Mutations in a nanobody designed against a Cellvibrio metal-binding protein-related protein

Target, a periplasmic metal-binding protein-related protein from Cellvibrio (possibly a single domain of it): MTTLLVKNMTCGSCARHITQAVKALDPDAQLTIDIPARKVSIDSTQPVGDLVKAIEAVDYEVAVASE

Starting binder, a 126-residue nanobody: EVQLVESGGGLVQAGDSLRLSCTASGRTSGILLHAWFRQAPGKEREFVSVISEVVRFIDYADSVRGRFSISADSAKNTVYLQMNSLKPEDTAVYYCAVSLRFRKSGLYQPDFYAHWGQGTQVTVSS

This is the structural model for those sequences.
Amino acid sequence: MTTLLVKNMTCGSCARHITQAVKALDPDAQLTIDIPARKVSIDSTQPVGDLVKAIEAVDYEVAVASE
Amino acid sequence: EVQLVESGGGLVQAGDSLRLSCTASGRTSGILLHAWFRQAPGKEREFVSVISEVVRFIDYADSVRGRFSISADSAKNTVYLQMNSLKPEDTAVYYCAVSLRFRKSGLYQPDFYAHWGQGTQVTVSS
């Protein structure tokens, strides 16, 4: 389970683009998106770096949620 | 918080090499980018190089491409800048910086970086 912060994810359209990008990398990924919190939780076997790169590639700023 | 400590600066002659080190300590989880910037007397702080092992991304300013090489030793929380074929124009204070964020359109600007080291002086005499 990887939790990412995506500061410029402001609407449902943003959430759909992010979902599409992650699913292109891992079709079996399960995503939970909390737009107000700017959080994307991803259950995937892909390394966190590949998930970050995939989301940034569709023009989103990404951080890994940490303490 | 993250603490960054640079080392390896000094006085050298044109054509010489130096290797700078930047060691991170404290709360280092979540760091996505390690970068080097430099500031020459009377000039603004400018981008030199960046590395992300997490994202597998490296880039260099055009003025140093082919002469400088950035690398990381994640076991030691240390990033290195190997500077070859140094020129007087490379004289500056070199700063390391880290960011918890990744976005290619922003990572070349100093304000993208949250934590900075104290700087290490590099002086290249002609």

The site covered a target helix (V48, G49, D50, V52, K53, E56), an acidic loop (D59, Y60, E61) and the following strand (V62 to S66), with L5, K7 and the terminal E67 nearby. Residues were numbered sequentially along each chain, not by an antibody scheme. All structures and binding effects described here were computed, and none was measured at the bench.

At the start, the binder's CDR2 loop met the helix through V55 and R56, while R101 to K104 of CDR3 lay along the stretch from target V52 to V62. Each mutant was compared with the parent sequence, meaning the best design up to that point.

The F102N mutation was predicted to compromise affinity severely. In CDR3, F102 had rested its ring against target V52 and E56 while its backbone hydrogen-bonded to that of target V62. The mutant could not be placed reliably on the target. Asparagine can make the same backbone bond, so the likely trouble was trading a broad nonpolar surface for a small polar one. F102 was kept.

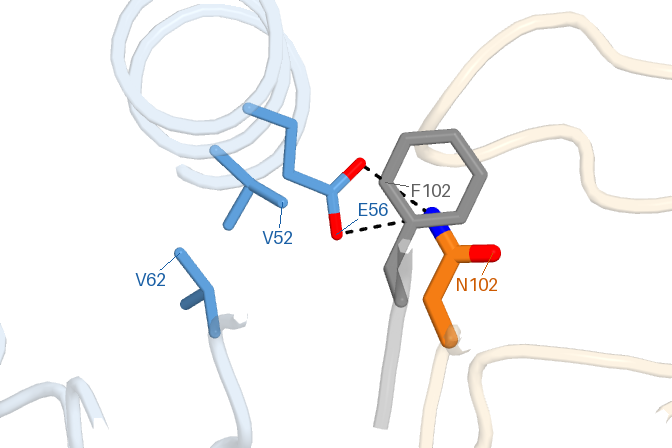
F102N near target V52, E56 and V62, with the old side chain in gray, the new one in orange and target residues in blue. Throughout, dashed lines are the polar contacts of just the one model drawn; the description keeps to bonds found in a majority of the models.

What F102V did to predicted binding was weaken it sharply, and again no dependable complex emerged. Valine is hydrophobic but short and branched, and probably could not span target V52 and E56 as the ring had. Nonpolar character alone appeared insufficient, and the parent sequence stood.

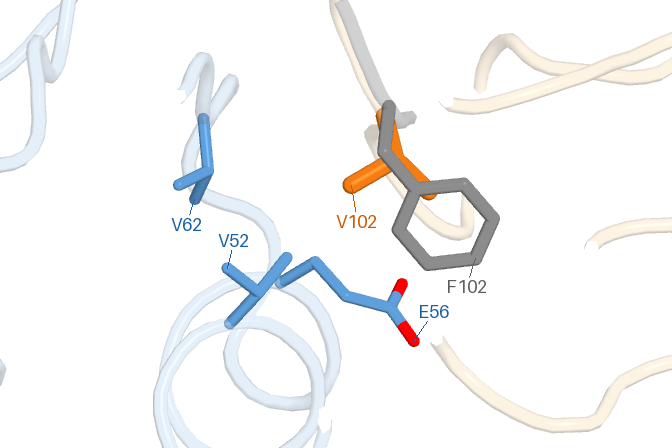
F102V with target V52, E56 and V62.

The L100M mutant was predicted to bind about as well as the parent sequence. This CDR3 leucine had only grazed target V62, A63 and V64, and methionine grazed V62 and A63. Swapping similar nonpolar side chains at so light a contact seemed to matter little, and leucine stayed.

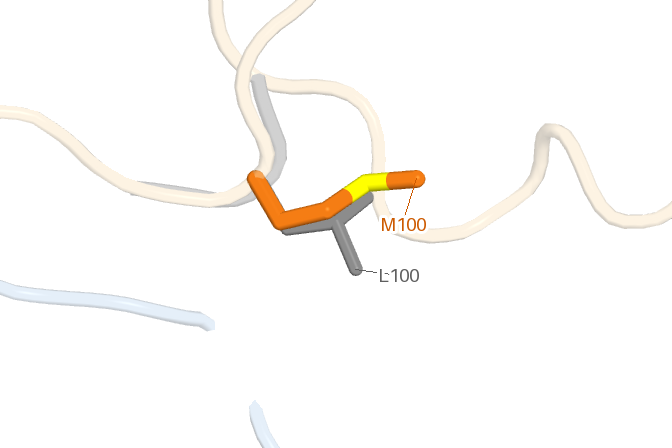
L100M, with no target residue near enough to be drawn.

With R101W adopted, the target was expected to be held more tightly. The CDR3 arginine had lain against target E61 and formed a salt bridge with it. Tryptophan gave up that charge pair but spread over target L5, K7, E61, V62 and A63, and binder F112 also came to rest on E61. Covering this patch with a large, flat ring was apparently worth more than the salt bridge. W101 entered the parent sequence.

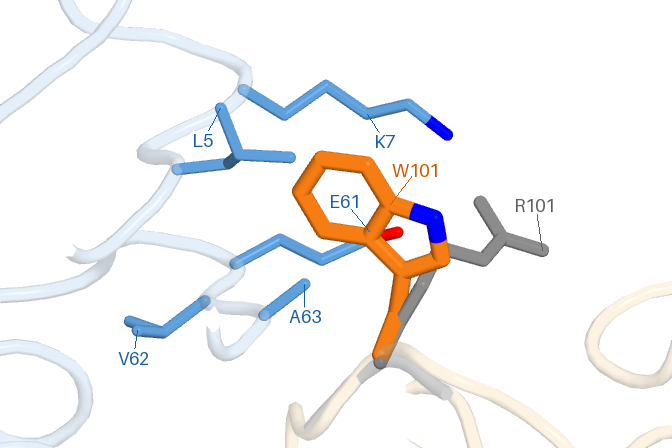
R101W with target L5, K7, E61, V62 and A63.

The predicted consequence of G30N, L32F, V55T and F112H together was greatly weakened binding. In CDR1, G30 had made no lasting contact and L32 had brushed target V52 and the strand. V55 had sat against target V52 and K53, and F112 against E61. The mutant had no trustworthy placement, so the loss could not be traced to any one mutation, and none was kept.

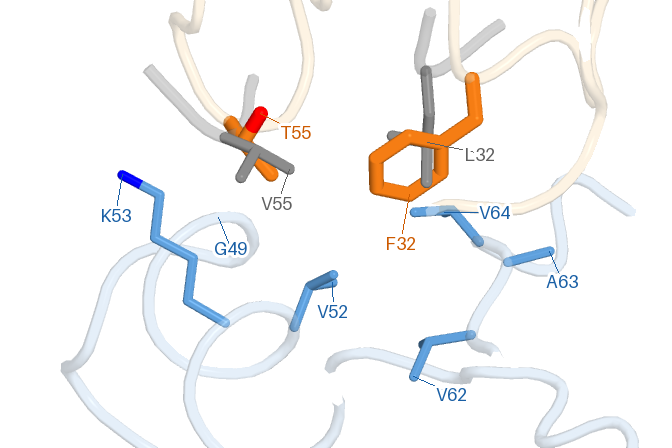
V55T and L32F with target G49, V52, K53, V62, A63 and V64.

The L100Y mutation boosted predicted affinity. Tyrosine skimmed target V62, A63 and V64 just as leucine had, so the contacts did not explain the gain. The ring may have supported the shape of CDR3, but that remained a guess. Y100 was carried forward.

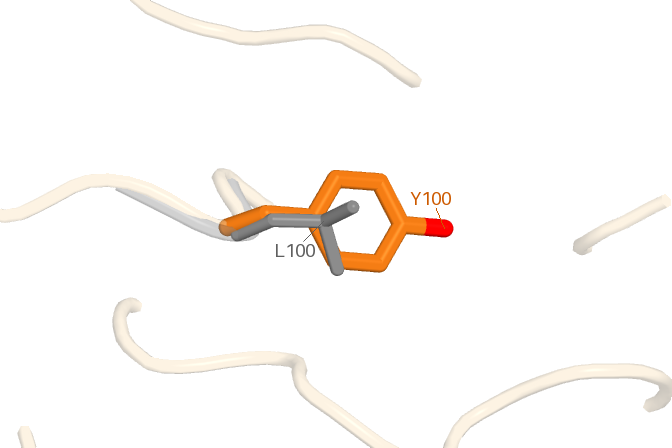
L100Y, with no target residue within drawing range.

What R56D did to modelled binding was leave it essentially as it was. The CDR2 arginine had formed a salt bridge with target D50 but also sat near the positive K53 of the target. Aspartate lost the bridge and made only faint contact with K53. Attraction and repulsion may have roughly cancelled on this mixed-charge part of the helix. R56 was retained.

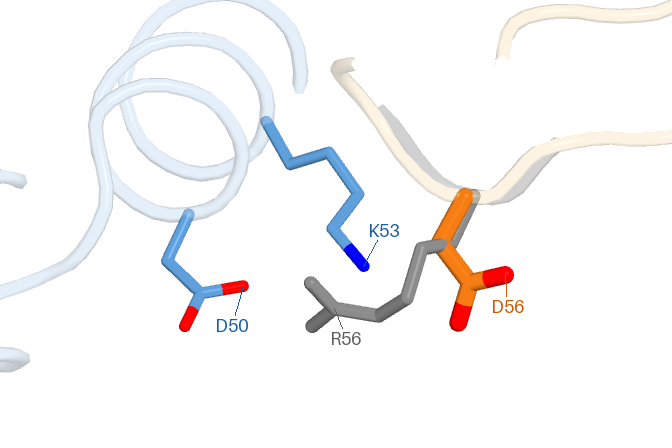
R56D with target D50 and K53.

The mutant combining V54S, Y100E, F102Y and K104R was predicted to bind less avidly than the parent sequence. Binder position 54 shifted its light contact from target V48 and G49 to G49 and D50, and E100 skimmed the strand as before. Y102 kept the contacts of phenylalanine, and R104, like lysine, leaned on target E56 and hydrogen-bonded to it through the backbone. These near-identical contacts did not explain the decline. Removing the Y100 ring and adding a negative charge near an acidic surface was a plausible but unisolated cause. The set was dropped.

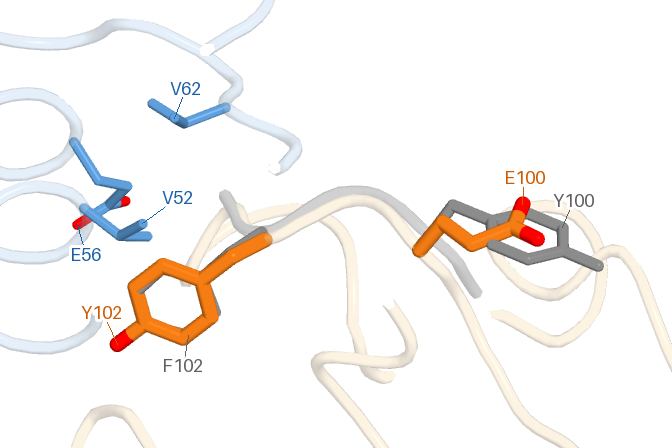
F102Y and Y100E with target V52, E56 and V62.

With V55Y in place, the target was expected to be held far more weakly. V55 had fitted against target V52 and K53, with a backbone hydrogen bond to K53, whereas the mutant found no credible binding position. Tyrosine was probably too bulky for a spot so close to the helix, and valine stayed.

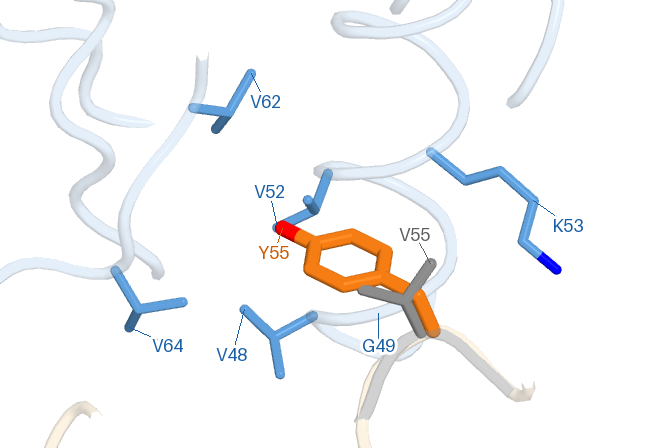
V55Y laid onto the earlier design's pose, with target V48, G49, V52, K53, V62 and V64.

The computed consequence of V54N, V55D, R103V and F112N was a steep loss of binding, with no reliable complex. V54 had been marginal, but the other mutations put a charge where V55 met target V52, removed the salt bridge and backbone-directed hydrogen bond from R103 to target D59, and took the F112 ring off target E61. Any of these could have contributed. The parent sequence was unchanged.

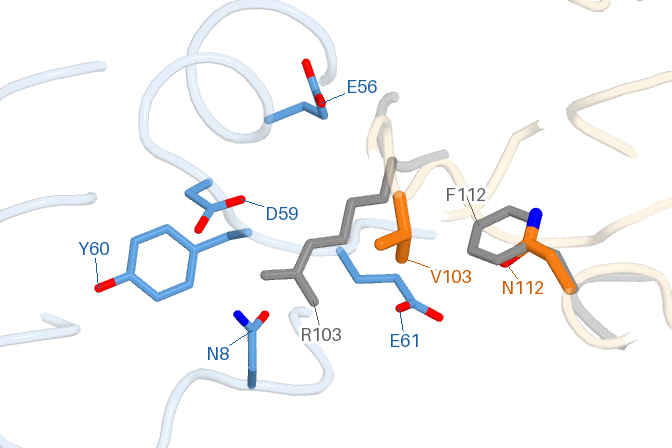
R103V and F112N laid onto the earlier design's pose, with target N8, E56, D59, Y60 and E61.

The V54R mutation was predicted to boost affinity. At this CDR2 position, valine had scarcely reached target V48 and G49. The longer, positive arginine formed a salt bridge with target E67, so a nearly idle position had apparently gained a partner at the rim of the site. R54 joined the parent sequence.

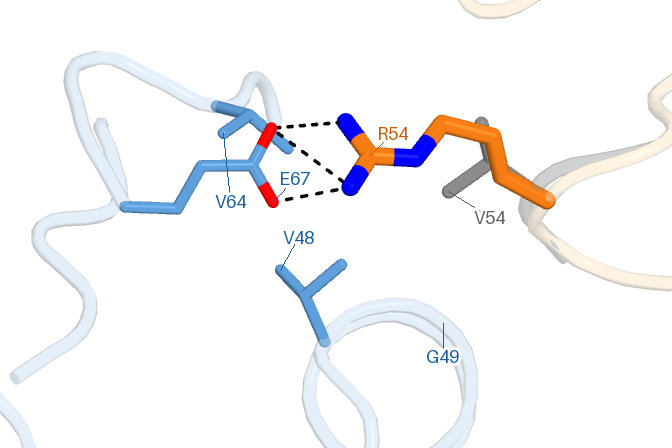
V54R with target V48, G49, V64 and E67.

What R56L, Y100V, W101Y and F102W together did to predicted binding was weaken it drastically. The set removed the salt bridge to target D50 and altered three consecutive CDR3 rings, abolishing the one at 100, shrinking the one over target L5 and A63 and enlarging the one against target V52. With no settled complex to inspect, their shares could not be separated. All were discarded.

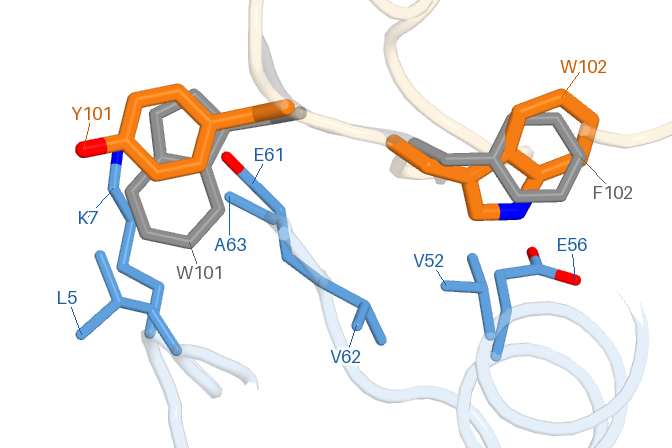
W101Y and F102W laid onto the earlier design's pose, with target L5, K7, V52, E56, E61, V62 and A63.

The mutant carrying G30H, H34T, F102Y and G106K was predicted to bind more avidly than the parent sequence. Neither glycine had held a steady contact. Now H30 in CDR1 lay against target V64 and E67, hydrogen-bonding to the V64 backbone and to E67, and K106 in CDR3 formed a salt bridge with target E61. Position 34 still made no steady contact, and Y102 preserved the phenylalanine's interactions. Binder R103 gained a salt bridge with target E56 while losing its hydrogen bond to the D59 backbone. The added charge pairing suited the acidic surface, although no single mutation could be credited. All four were carried forward.

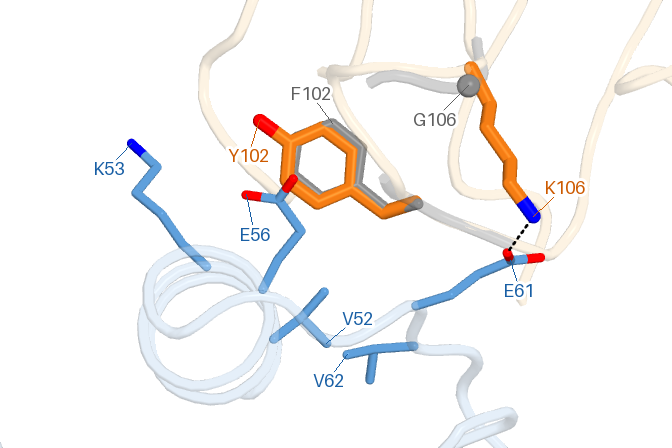
F102Y and G106K with target V52, K53, E56, E61 and V62.

With R103L, the target was expected to be held much more weakly. The CDR3 arginine had bridged target E56 and D59 and rested against D59 and E61. Leucine touched target E61 and A63 instead, and the binder shifted. H30 lost its hold on target V64 and its hydrogen bond to E67, while new contacts formed at target A65 and S66. This suggested that the arginine's charge pairs had helped fix the whole binder in position. R103 was kept.

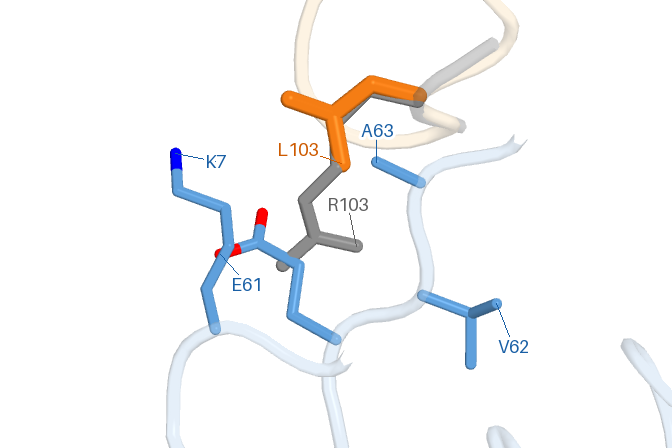
R103L with target K7, E61, V62 and A63, the old binder laid onto the new pose.

The predicted consequence of the reversion H30G was roughly preserved binding. Glycine lost the histidine's hydrogen bonds and close contact with target V64 and E67, yet little changed. Those interactions at the edge of the site apparently contributed little, which suggested that the earlier four-mutation gain had come mainly from elsewhere. The parent sequence kept H30.

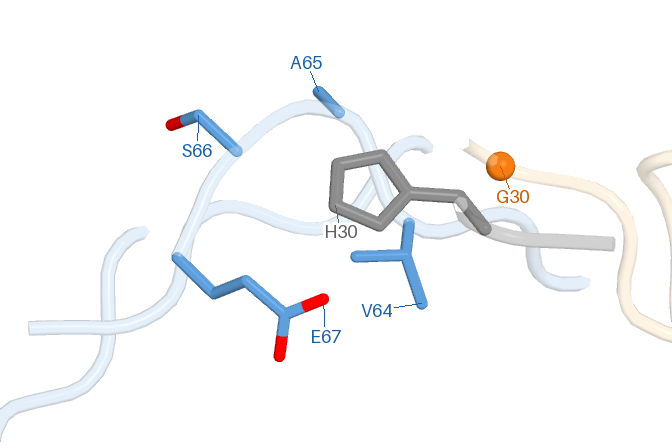
H30G with target V64, A65, S66 and E67.

Together, H30G, W101S, Y102F and K104R compromised predicted affinity. Serine hydrogen-bonded to target E61 but left L5, K7, V62 and A63 without the tryptophan's cover. F102 matched the tyrosine's contacts, and R104 added a salt bridge to target E56 while binder R103 lost its own, along with its close fit against target D59. Since H30G alone had been neutral, loss of the large ring was the leading suspect, though it was not tested separately. The mutant was set aside.

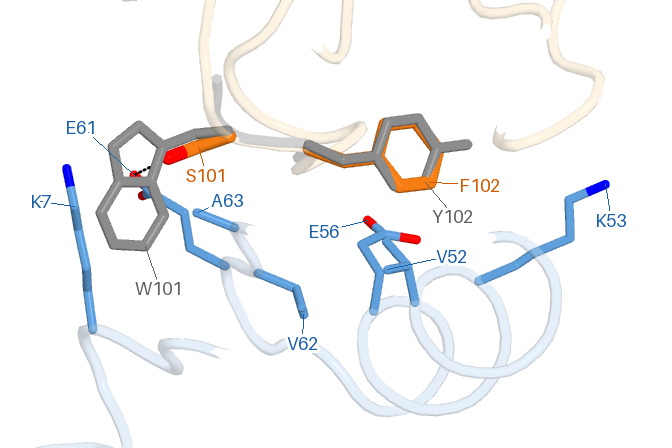
Y102F and W101S with target K7, V52, K53, E56, E61, V62 and A63.

What H30R, R54H, V55T and K106R did to modelled binding was weaken it. R30 touched target S66 in place of V64 and E67. H54 lost the salt bridge to target E67 and only brushed the helix. T55 kept the backbone hydrogen bond to target K53 but leaned on G49 instead of V52. R106 still paired with target E61, though it also approached the positive K7. The lost bridge, altered packing and possible repulsion could each have cost something, and none of the mutations was adopted.

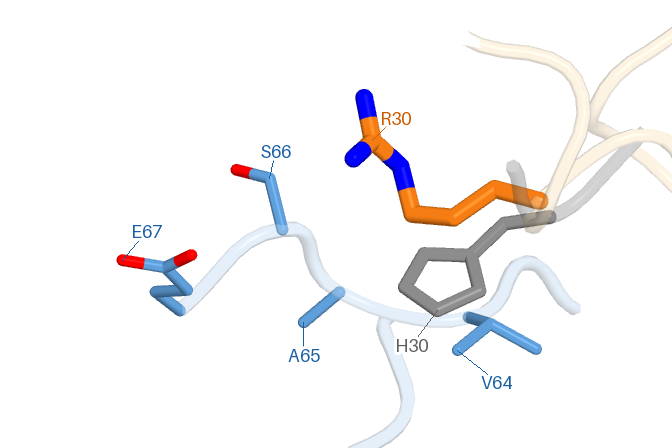
H30R with target V64, A65, S66 and E67.

The R103I mutant was predicted to bind far less avidly than the parent sequence. Isoleucine touched only target A63, abandoning the salt bridges to E56 and D59. The binder slipped much as it had with leucine, H30 leaving target V64 for S66 and L32 meeting target A65. Both results suggested that a hydrophobic side chain could not replace a long positive one among these carboxylates. R103 stayed.

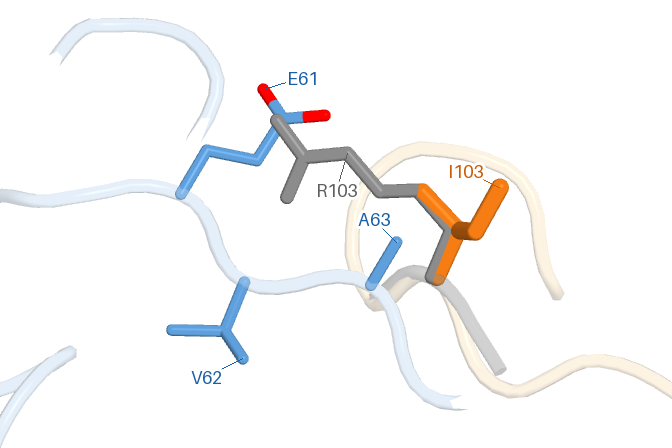
R103I with target E61, V62 and A63, the old binder laid onto the new pose.

With L32W, the target was expected to be held far more weakly. The CDR1 leucine had lightly touched target V52 and V62 to V64. Tryptophan pressed against target G49, V52 and V64, while binder H30 lost its close contact with target E67. That loss seemed an insufficient explanation, given the neutral H30G result. More likely the large ring crowded the space between helix and strand. L32 was kept.

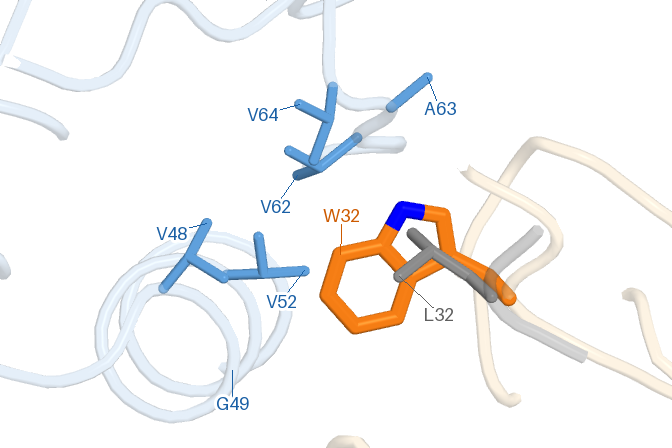
L32W with target V48, G49, V52, V62, A63 and V64.

The best design overall carried G30H, H34T, V54R, L100Y, R101W, F102Y and G106K. It was predicted to bind far better than the starting nanobody, and its interface was modelled with confidence.

Final sequence: EVQLVESGGGLVQAGDSLRLSCTASGRTSHILLTAWFRQAPGKEREFVSVISERVRFIDYADSVRGRFSISADSAKNTVYLQMNSLKPEDTAVYYCAVSYWYRKSKLYQPDFYAHWGQGTQVTVSS

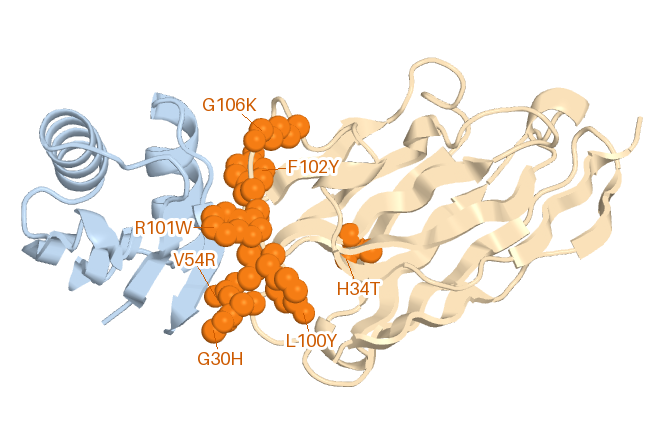
The final complex, with the target in pale blue, the binder in pale orange and side chains that differ from the start as orange spheres.

The predictions favored an interface carried by binder positions 101 to 103. Tryptophan at 101 covered target L5, K7 and E61 to A63. Phenylalanine or tyrosine at 102 lay against target V52 and E56, with its backbone paired to V62. Arginine at 103 engaged target E56 and D59. Around this core they favored a compact valine at 55 against the helix, arginine at 54 reaching target E67 and, for reasons the contacts left unclear, tyrosine at 100. Binder K104, K106 and F112 added contacts with target E56 and E61, but were never tested singly. Positions 30 and 56 each tolerated a very different residue.

The changes to avoid, by the same predictions, were small side chains at 102, aliphatic hydrophobic ones at 103, and bulky rings at 32 or 55. This target appeared to want aromatic surface where it had room for it, positive charge beside its acidic residues and modest side chains close against its helix.